# Mutating a minibinder against Riesia primosomal replication protein N

The binder covered a lysine-rich surface of primosomal replication protein N from Riesia, made up of the N-terminal loop, neighbouring strands and part of a helix. All structures were computed, and gains or losses in binding were likewise calculated rather than measured.

Target sequence: MNFNKLVLSGIVHKFIFSKTSPSEIPHYYFLLRHFSKQEEAMLQRNVWCNIMIIASGKKFKRKIEKIHIGSKIIVYGFLNSNYNHNGLQNLVLHAKLIKLINFSGENKSDSSRSS

Starting binder, 94 residues: MSEEERARRILDFFAEEGGMTLEEMLNALQDVKIIYRAVLQGLLDWEDILEIIEDGFPEEAAERLARELERRPDARAQYEFVEAAFEEALRRAQ

Predicted structure:
């Protein structure tokens, strides 16, 4: 039995693009920036990482429409390796679930912001 | 009926009506377990549980599992049932 399961929270750093495959499945790509403090060997460490998120399927359309640069989200899914154009390996987190993290309300007519 | 018997019966349903293998059951139940831990920590909620169930289970199995979970009074009890189902599936797969 093999497991490949990852939960990661972070801030959407860059909204890269969407593409539709020949099978008409939408694929949404964006970069997630993570920061946390982790305990390792009884020491506290600051941890930073950036990872590409791929959200595939029509089920993500409405959720992705609410996501913008600066959105705080939780992503659950699995890791995969892709190769970039120069043959170097990139880790990608394939999303099975994306949850927007609610924030305290600042509802002062911000619908016109670039958010 | 005991939670152990309920766990055995839902796995039988997953296999017989859902067409799931033990490996598929283990993978899907593990997803549900992980999301429930986040729910118990206040990070996620019932809608996220339903989403992961619908992602990992065939339609009839997803509906059966959701109904079984809704019979329980709170997220802790629901999580304990998912754990029981996972452990039974693990035992069958040994």
């Amino acid at each position: 039995m093999n497991f490949n399961k990852l939960v990661l929270s972070g801030i959407v750093h860059k909204f890269i693009f969407s593409k539709t495959s020949p099978s008409e499945i939408p694929h949404y790509y964006f970069l997630l920036r993570h920061f946390s403090k982790q305990e390792e060997a009884m020491l506290q460490r600051n941890v930073w990482c950036n990872i590409m998120i791929i959200a595939s399927g029509k089920k993500f359309k409405r959720k992705i429409e609410k996501i913008h640069i600066g959105s705080k989200i939780i992503v659950y899914g699995f890791l995969n390796s892709n190769y970039n154009h120069n043959g170097l390996q990139n880790l990608v987190l394939h999303a099975k679930l994306i949850k927007l993290i609610n924030f305290s309300g600042e509802n002062k007519s911000d619908s016109s912001r670039s958010s | 009926m005991s939670e152990e018997e309920r766990a055995r019966r839902i796995l039988d349903f997953f296999a017989e009506e859902g067409g799931m293998t033990l490996e598929e059951m283990l993978n899907a139940l593990q997803d549900v377990k992980i999301i429930y831990r986040a729910v118990l920590q206040g990070l996620l909620d019932w809608e996220d549980i339903l989403e992961i169930i619908e992602d990992g289970f065939p339609e009839e199995a997803a509906e059966r599992l959701a109904r079984e979970l809704e019979r329980r009074p709170d997220a802790r009890a629901q999580y304990e049932f998912v754990e029981a189902a996972f452990e039974e599936a693990l035992r069958r797969a040994q």

Binder helix 2 lay against target M1, F3, K5 and Y76, while helix 3 and the preceding loop faced target K59, K63, K96, L97 and K99. Every mutation below was in the binder. Each mutant was built from and compared with the reference, the best design up to that point.

## I34L/L44S/E51K/F86Y

This mutant had lower predicted affinity than the reference. I34 had rested on target K5 and Y76, L44 had leaned on K99, and F86 had only grazed F3. E51K put a positive charge where a salt bridge to K63 had been, a plausible liability, though no reliable complex emerged to show it.

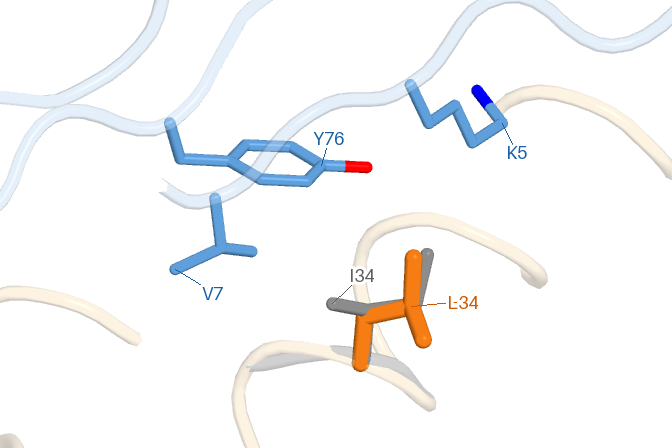
I34L overlaid on the reference pose, with the old side chain gray, the new one orange and target K5, V7 and Y76 blue. Only one of the repeated predictions is pictured each time, with dashes for its possible hydrogen bonds; the description keeps to bonds found in a majority of the models.

## Q30R/D48S/E51N/D55Y

The computed call on Q30R/D48S/E51N/D55Y was worse. Its placement was uncertain, but it removed the carboxylates paired with target K99, K63, K59 and K96 and added an arginine beside K5. Poorer charge matching was a likely cause.

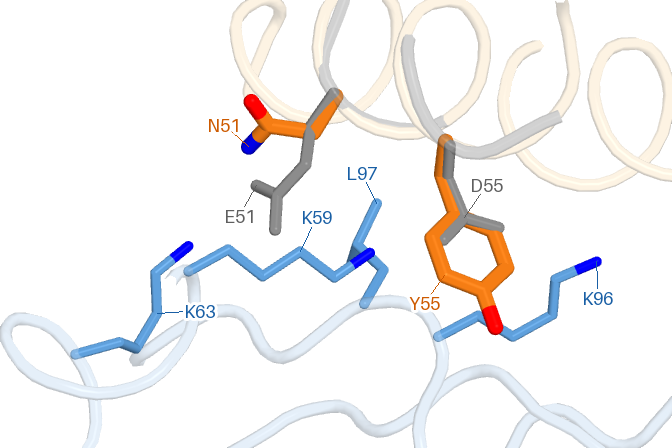
D55Y and E51N overlaid on the reference pose, near target K59, K63, K96 and L97.

## D45Q

Once D45Q was made, the predicted interaction was about as strong as before. The loop's salt bridge to target K99 became a hydrogen bond, suggesting that a neutral polar partner sufficed here. The reference kept D45.

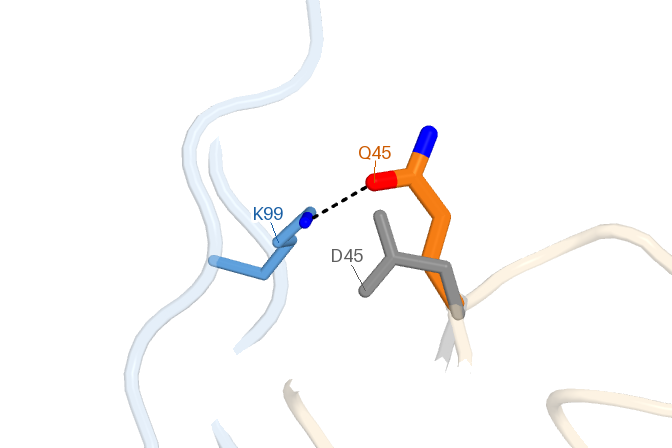
D45Q beside target K99.

## Q30A/D31E/I52M/D55E

This mutant was dropped, with weaker predicted binding and no dependable pose. Q30A shortened a side chain lying on target F3 and K5, and I52M altered a contact with Y76. D31E and D55E kept their charge but lengthened their reach, perhaps straining the salt bridges to K5, K59 and K96.

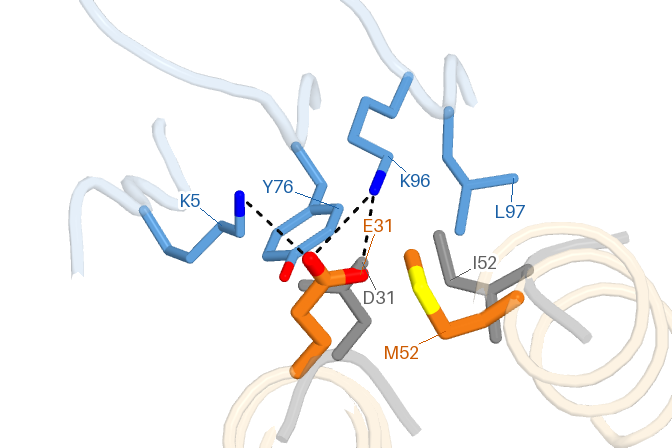
D31E and I52M near target K5, Y76, K96 and L97.

## D48W/E51M

Predicted affinity decreased with D48W/E51M. Hydrophobic side chains replaced the acids paired with target K99 and K63. The model could not place the mutant reliably, so lost charge could not be separated from added bulk.

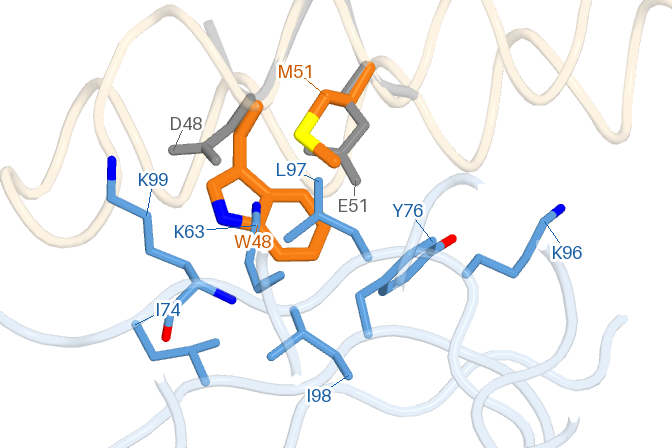
D48W and E51M overlaid on the reference pose, near target K63, L97 and K99.

## N27H/D45K/D48F/D55N

This combination also came out worse in the prediction, and its docking was unresolved. N27 had hydrogen-bonded to target K5, and D55 had paired with K59 and K96. Target K99 lost its acidic partners D45 and D48 and gained a lysine neighbour, which may have repelled it.

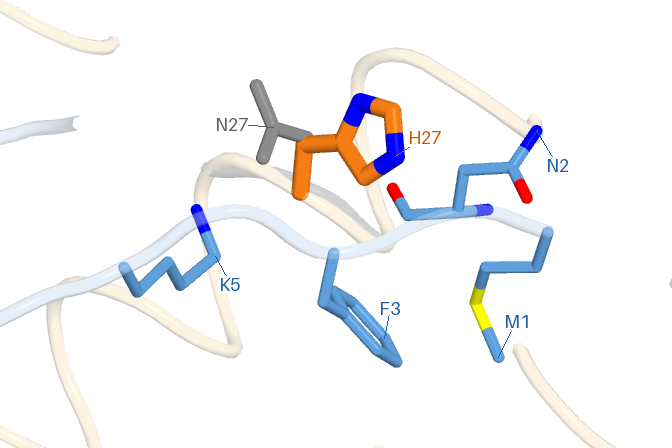
N27H overlaid on the reference pose, beside target M1, N2, F3 and K5.

## D31A/I34D

With D31A/I34D in place, the modelled interaction was undermined, leaving no trustworthy pose. D31 had formed salt bridges to target K5 and K96 and a hydrogen bond to Y76, none of which alanine can make. An aspartate at 34 probably also suited the Y76 ring less well than isoleucine.

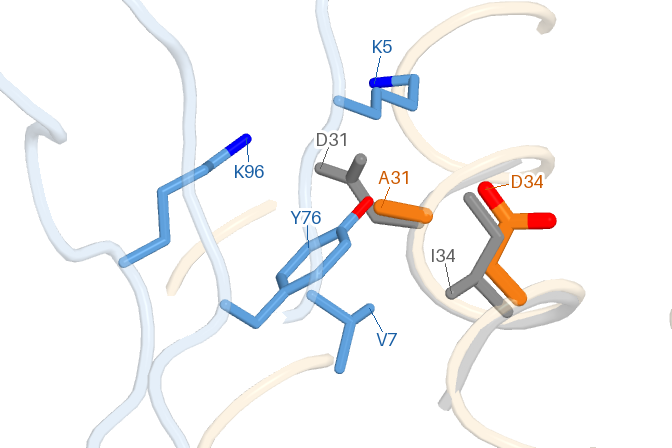
D31A and I34D overlaid on the reference pose, near target K5, Y76 and K96.

## I34V/D48M

I34V/D48M was set aside as a weaker predicted binder. Valine offered less surface to target K5 and Y76, and methionine could not replace the salt bridge to K99. With the pose uncertain, either could have been responsible.

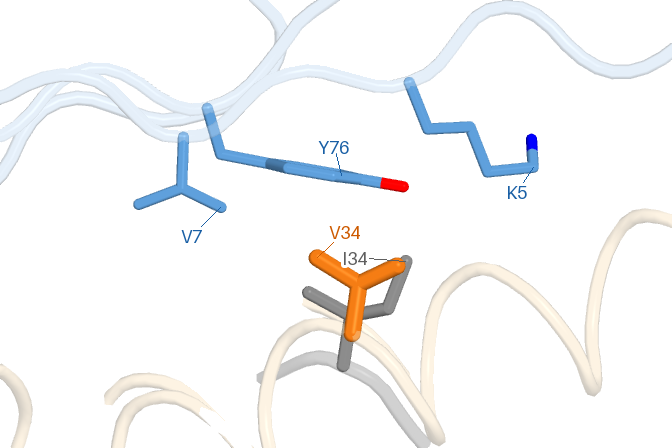
I34V near target K5, V7 and Y76.

## E51D

E51D lowered predicted affinity by itself. E51 had paired with target K63 and rested against L97. Aspartate has the same charge but is one methylene shorter, so reach probably mattered, although no convincing complex was available to confirm this.

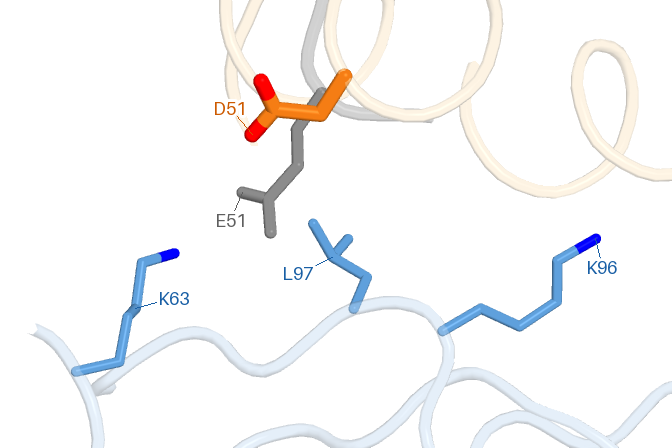
E51D near target K63, K96 and L97.

## I34A/I35M

The computed verdict on I34A/I35M was worse, again without a settled pose. Both isoleucines had pressed against target Y76. Trimming one and making the other more flexible may have loosened the packing around that ring.

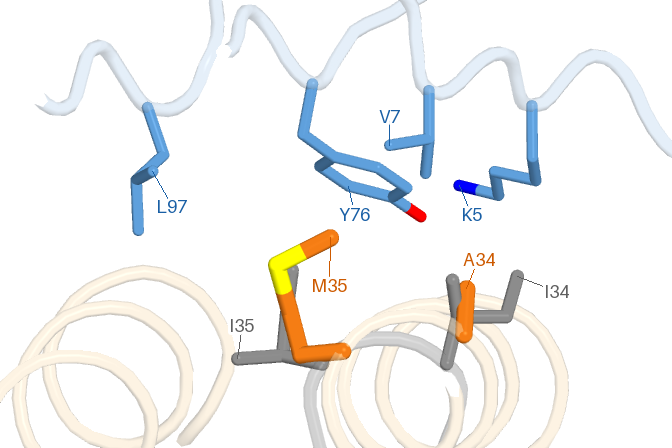
I34A and I35M near target K5, Y76 and L97.

## D55H

Once D55H was made, the predicted interaction strengthened, and this mutant became the reference. The salt bridges to target K59 and K96 gave way to packing against both lysines and a hydrogen bond to K59. Elsewhere, binder I35 reached L97, and E51 hydrogen-bonded to the I98 backbone. These additions may have outweighed the lost charge.

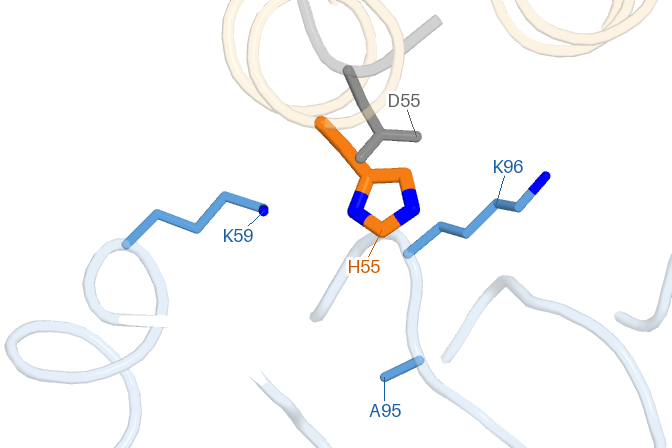
D55H beside target K59, A95 and K96.

## N27Q/A38L

N27Q/A38L was a keeper, with far better predicted binding, and became the reference. Q27 retained the hydrogen bond to target K5. A38 had made no steady contact, whereas L38 reached target V7, although H55 stopped packing against K59. The new hydrophobic contact was an attractive explanation, but neither mutation was tested alone.

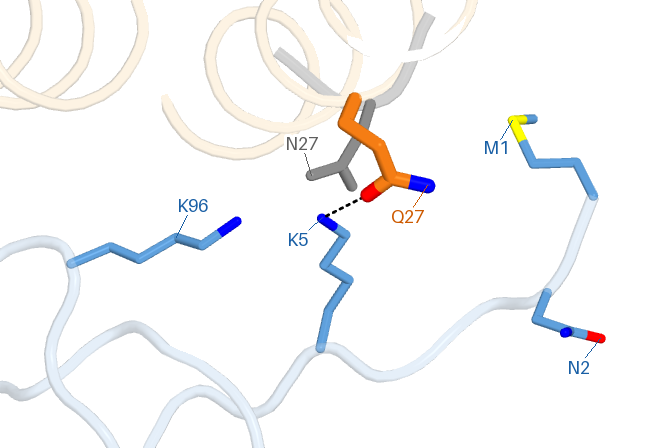
N27Q near target M1, N2, K5 and K96.

## D31W/I34Y/E51Y/E54Q

Predicted affinity fell sharply for this mutant, which could not be placed reliably. Large aromatics replaced D31 and I34 around target K5 and Y76, and E51 opposite K63. Crowding and lost salt bridges were both plausible. E54 had hydrogen-bonded to K59 through backbone, making its replacement harder to interpret.

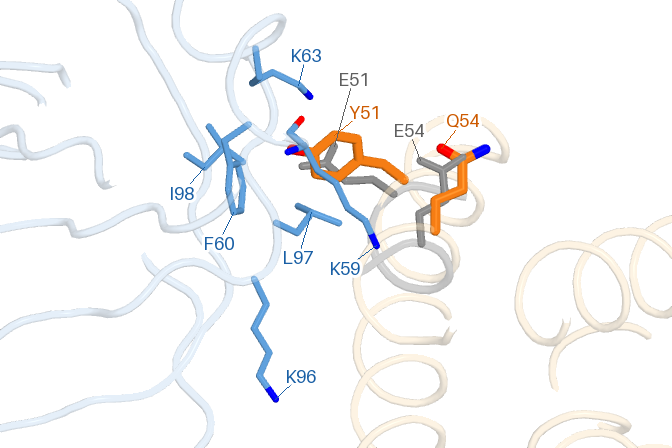
E51Y and E54Q overlaid on the reference pose, near target K59, K63, L97 and I98.

## H55F

H55F was computed to be far worse and gave no credible pose. H55 had lain against target K96. Phenylalanine keeps a ring but is larger and lacks polar atoms, so this spot between lysines seemed to favor a polar residue such as histidine or aspartate.

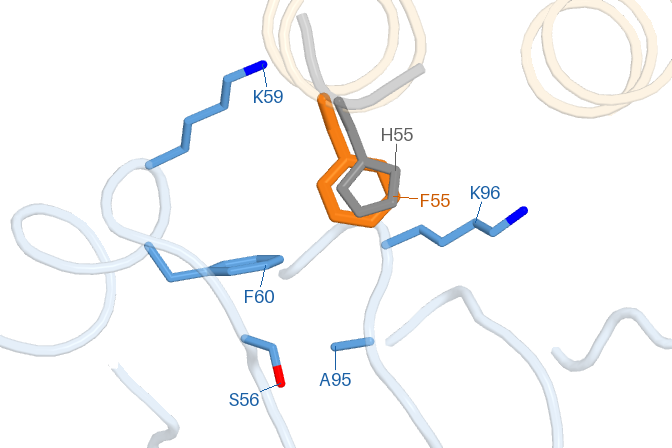
H55F overlaid on the reference pose, near target K59, F60 and K96.

## D31L/D48S/E51D/E54R

These mutations greatly weakened the modelled interaction and left the binding mode unclear. The acids serving target K5, K96 and K99 were gone, and an arginine was introduced near K59. The set also included E51D, which had already been unfavorable alone.

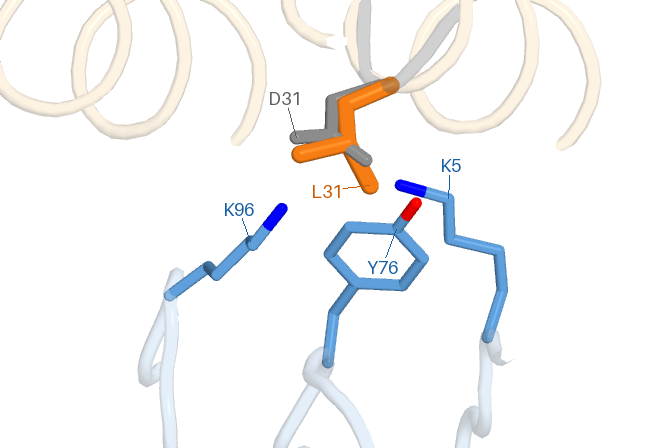
D31L overlaid on the reference pose, near target K5, Y76 and K96.

## L22I/Q30L/H55D/A84I

This mutant was kept as the new reference, with better predicted binding. L30 covered target F3 and K5 as glutamine had, but with a nonpolar side chain. D55 restored the salt bridges to K59 and K96, while positions 22 and 84 made no steady target contact before or after.

Binder E23 gained contact with M1, and L44 with L97. Meanwhile E51 and I52 left L97, and E51 lost its bond to I98. Because histidine had earlier beaten aspartate, the gain could not simply be credited to H55D.

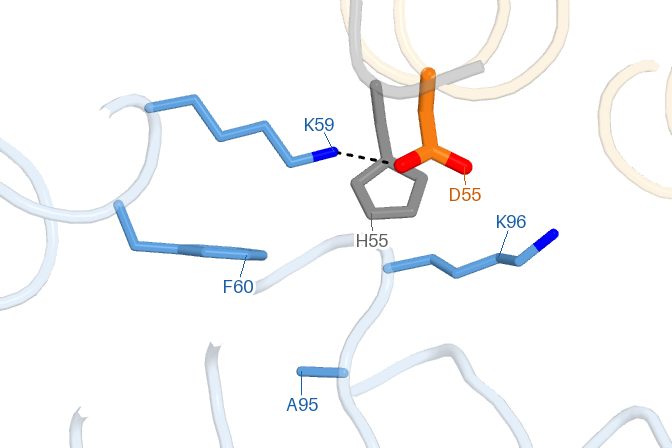
H55D near target K59, F60 and K96.

## E23I/D31E/I34E/I35V

Predicted affinity dropped steeply with E23I/D31E/I34E/I35V. E31 preserved the bonds to target K5, K96 and Y76, and V35 touched Y76 and L97. However, I23 lost M1, and E34 only skimmed Y76. Binder Q27 also lost its hydrogen bonds to N2 and K5, and L30 left K5. New contacts from L43 to I74 and E51 to L97 apparently did not make up for this loosening of helix 2.

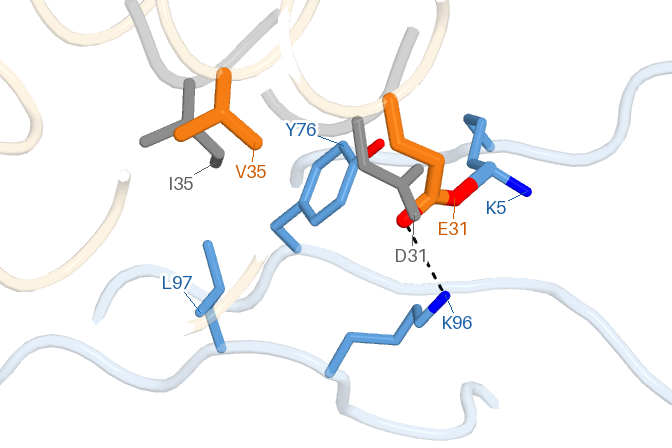
D31E and I35V near target K5, Y76, K96 and L97.

## The final design

The best design carried L22I/N27Q/Q30L/A38L/A84I, with position 55 back at aspartate. It was predicted to bind far better than the starting design, through a confidently modelled interface.

Final sequence: MSEEERARRILDFFAEEGGMTIEEMLQALLDVKIIYRLVLQGLLDWEDILEIIEDGFPEEAAERLARELERRPDARAQYEFVEIAFEEALRRAQ

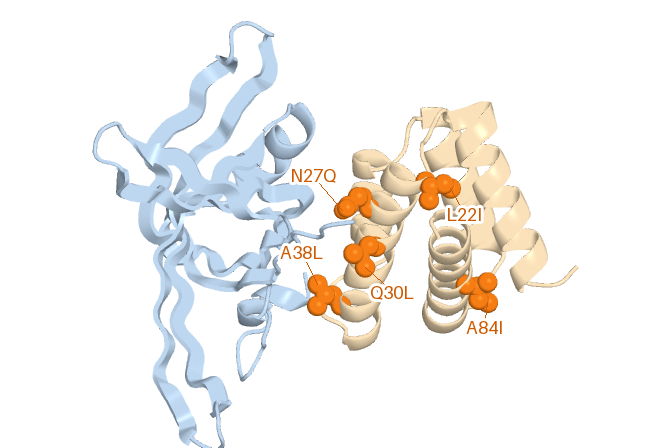
The final complex, with the target pale blue, the binder pale orange and side chains that differ from the start as orange spheres.

## What this target wants from a binder

The predictions favored a hydrophobic stripe on binder helix 2, with L26 on target M1, L30 on F3 and K5, I34 and I35 on Y76, and L38 on V7. Binder I52 and L44 extended the packing to Y76 and L97, respectively.

Around that stripe, they favored acidic or polar partners for the target's lysines: D31 for K5 and K96, Q27 for K5, D48 for K99, and full-length E51 for K63. Position 55 accepted aspartate or histidine, and position 45 aspartate or glutamine.

The changes to avoid most clearly were shortening E51 and placing phenylalanine at 55. Every mutant that altered D31, I34 or D48, or added a positive charge near the lysines, was also predicted to bind worse, though those changes were only ever tested in combination.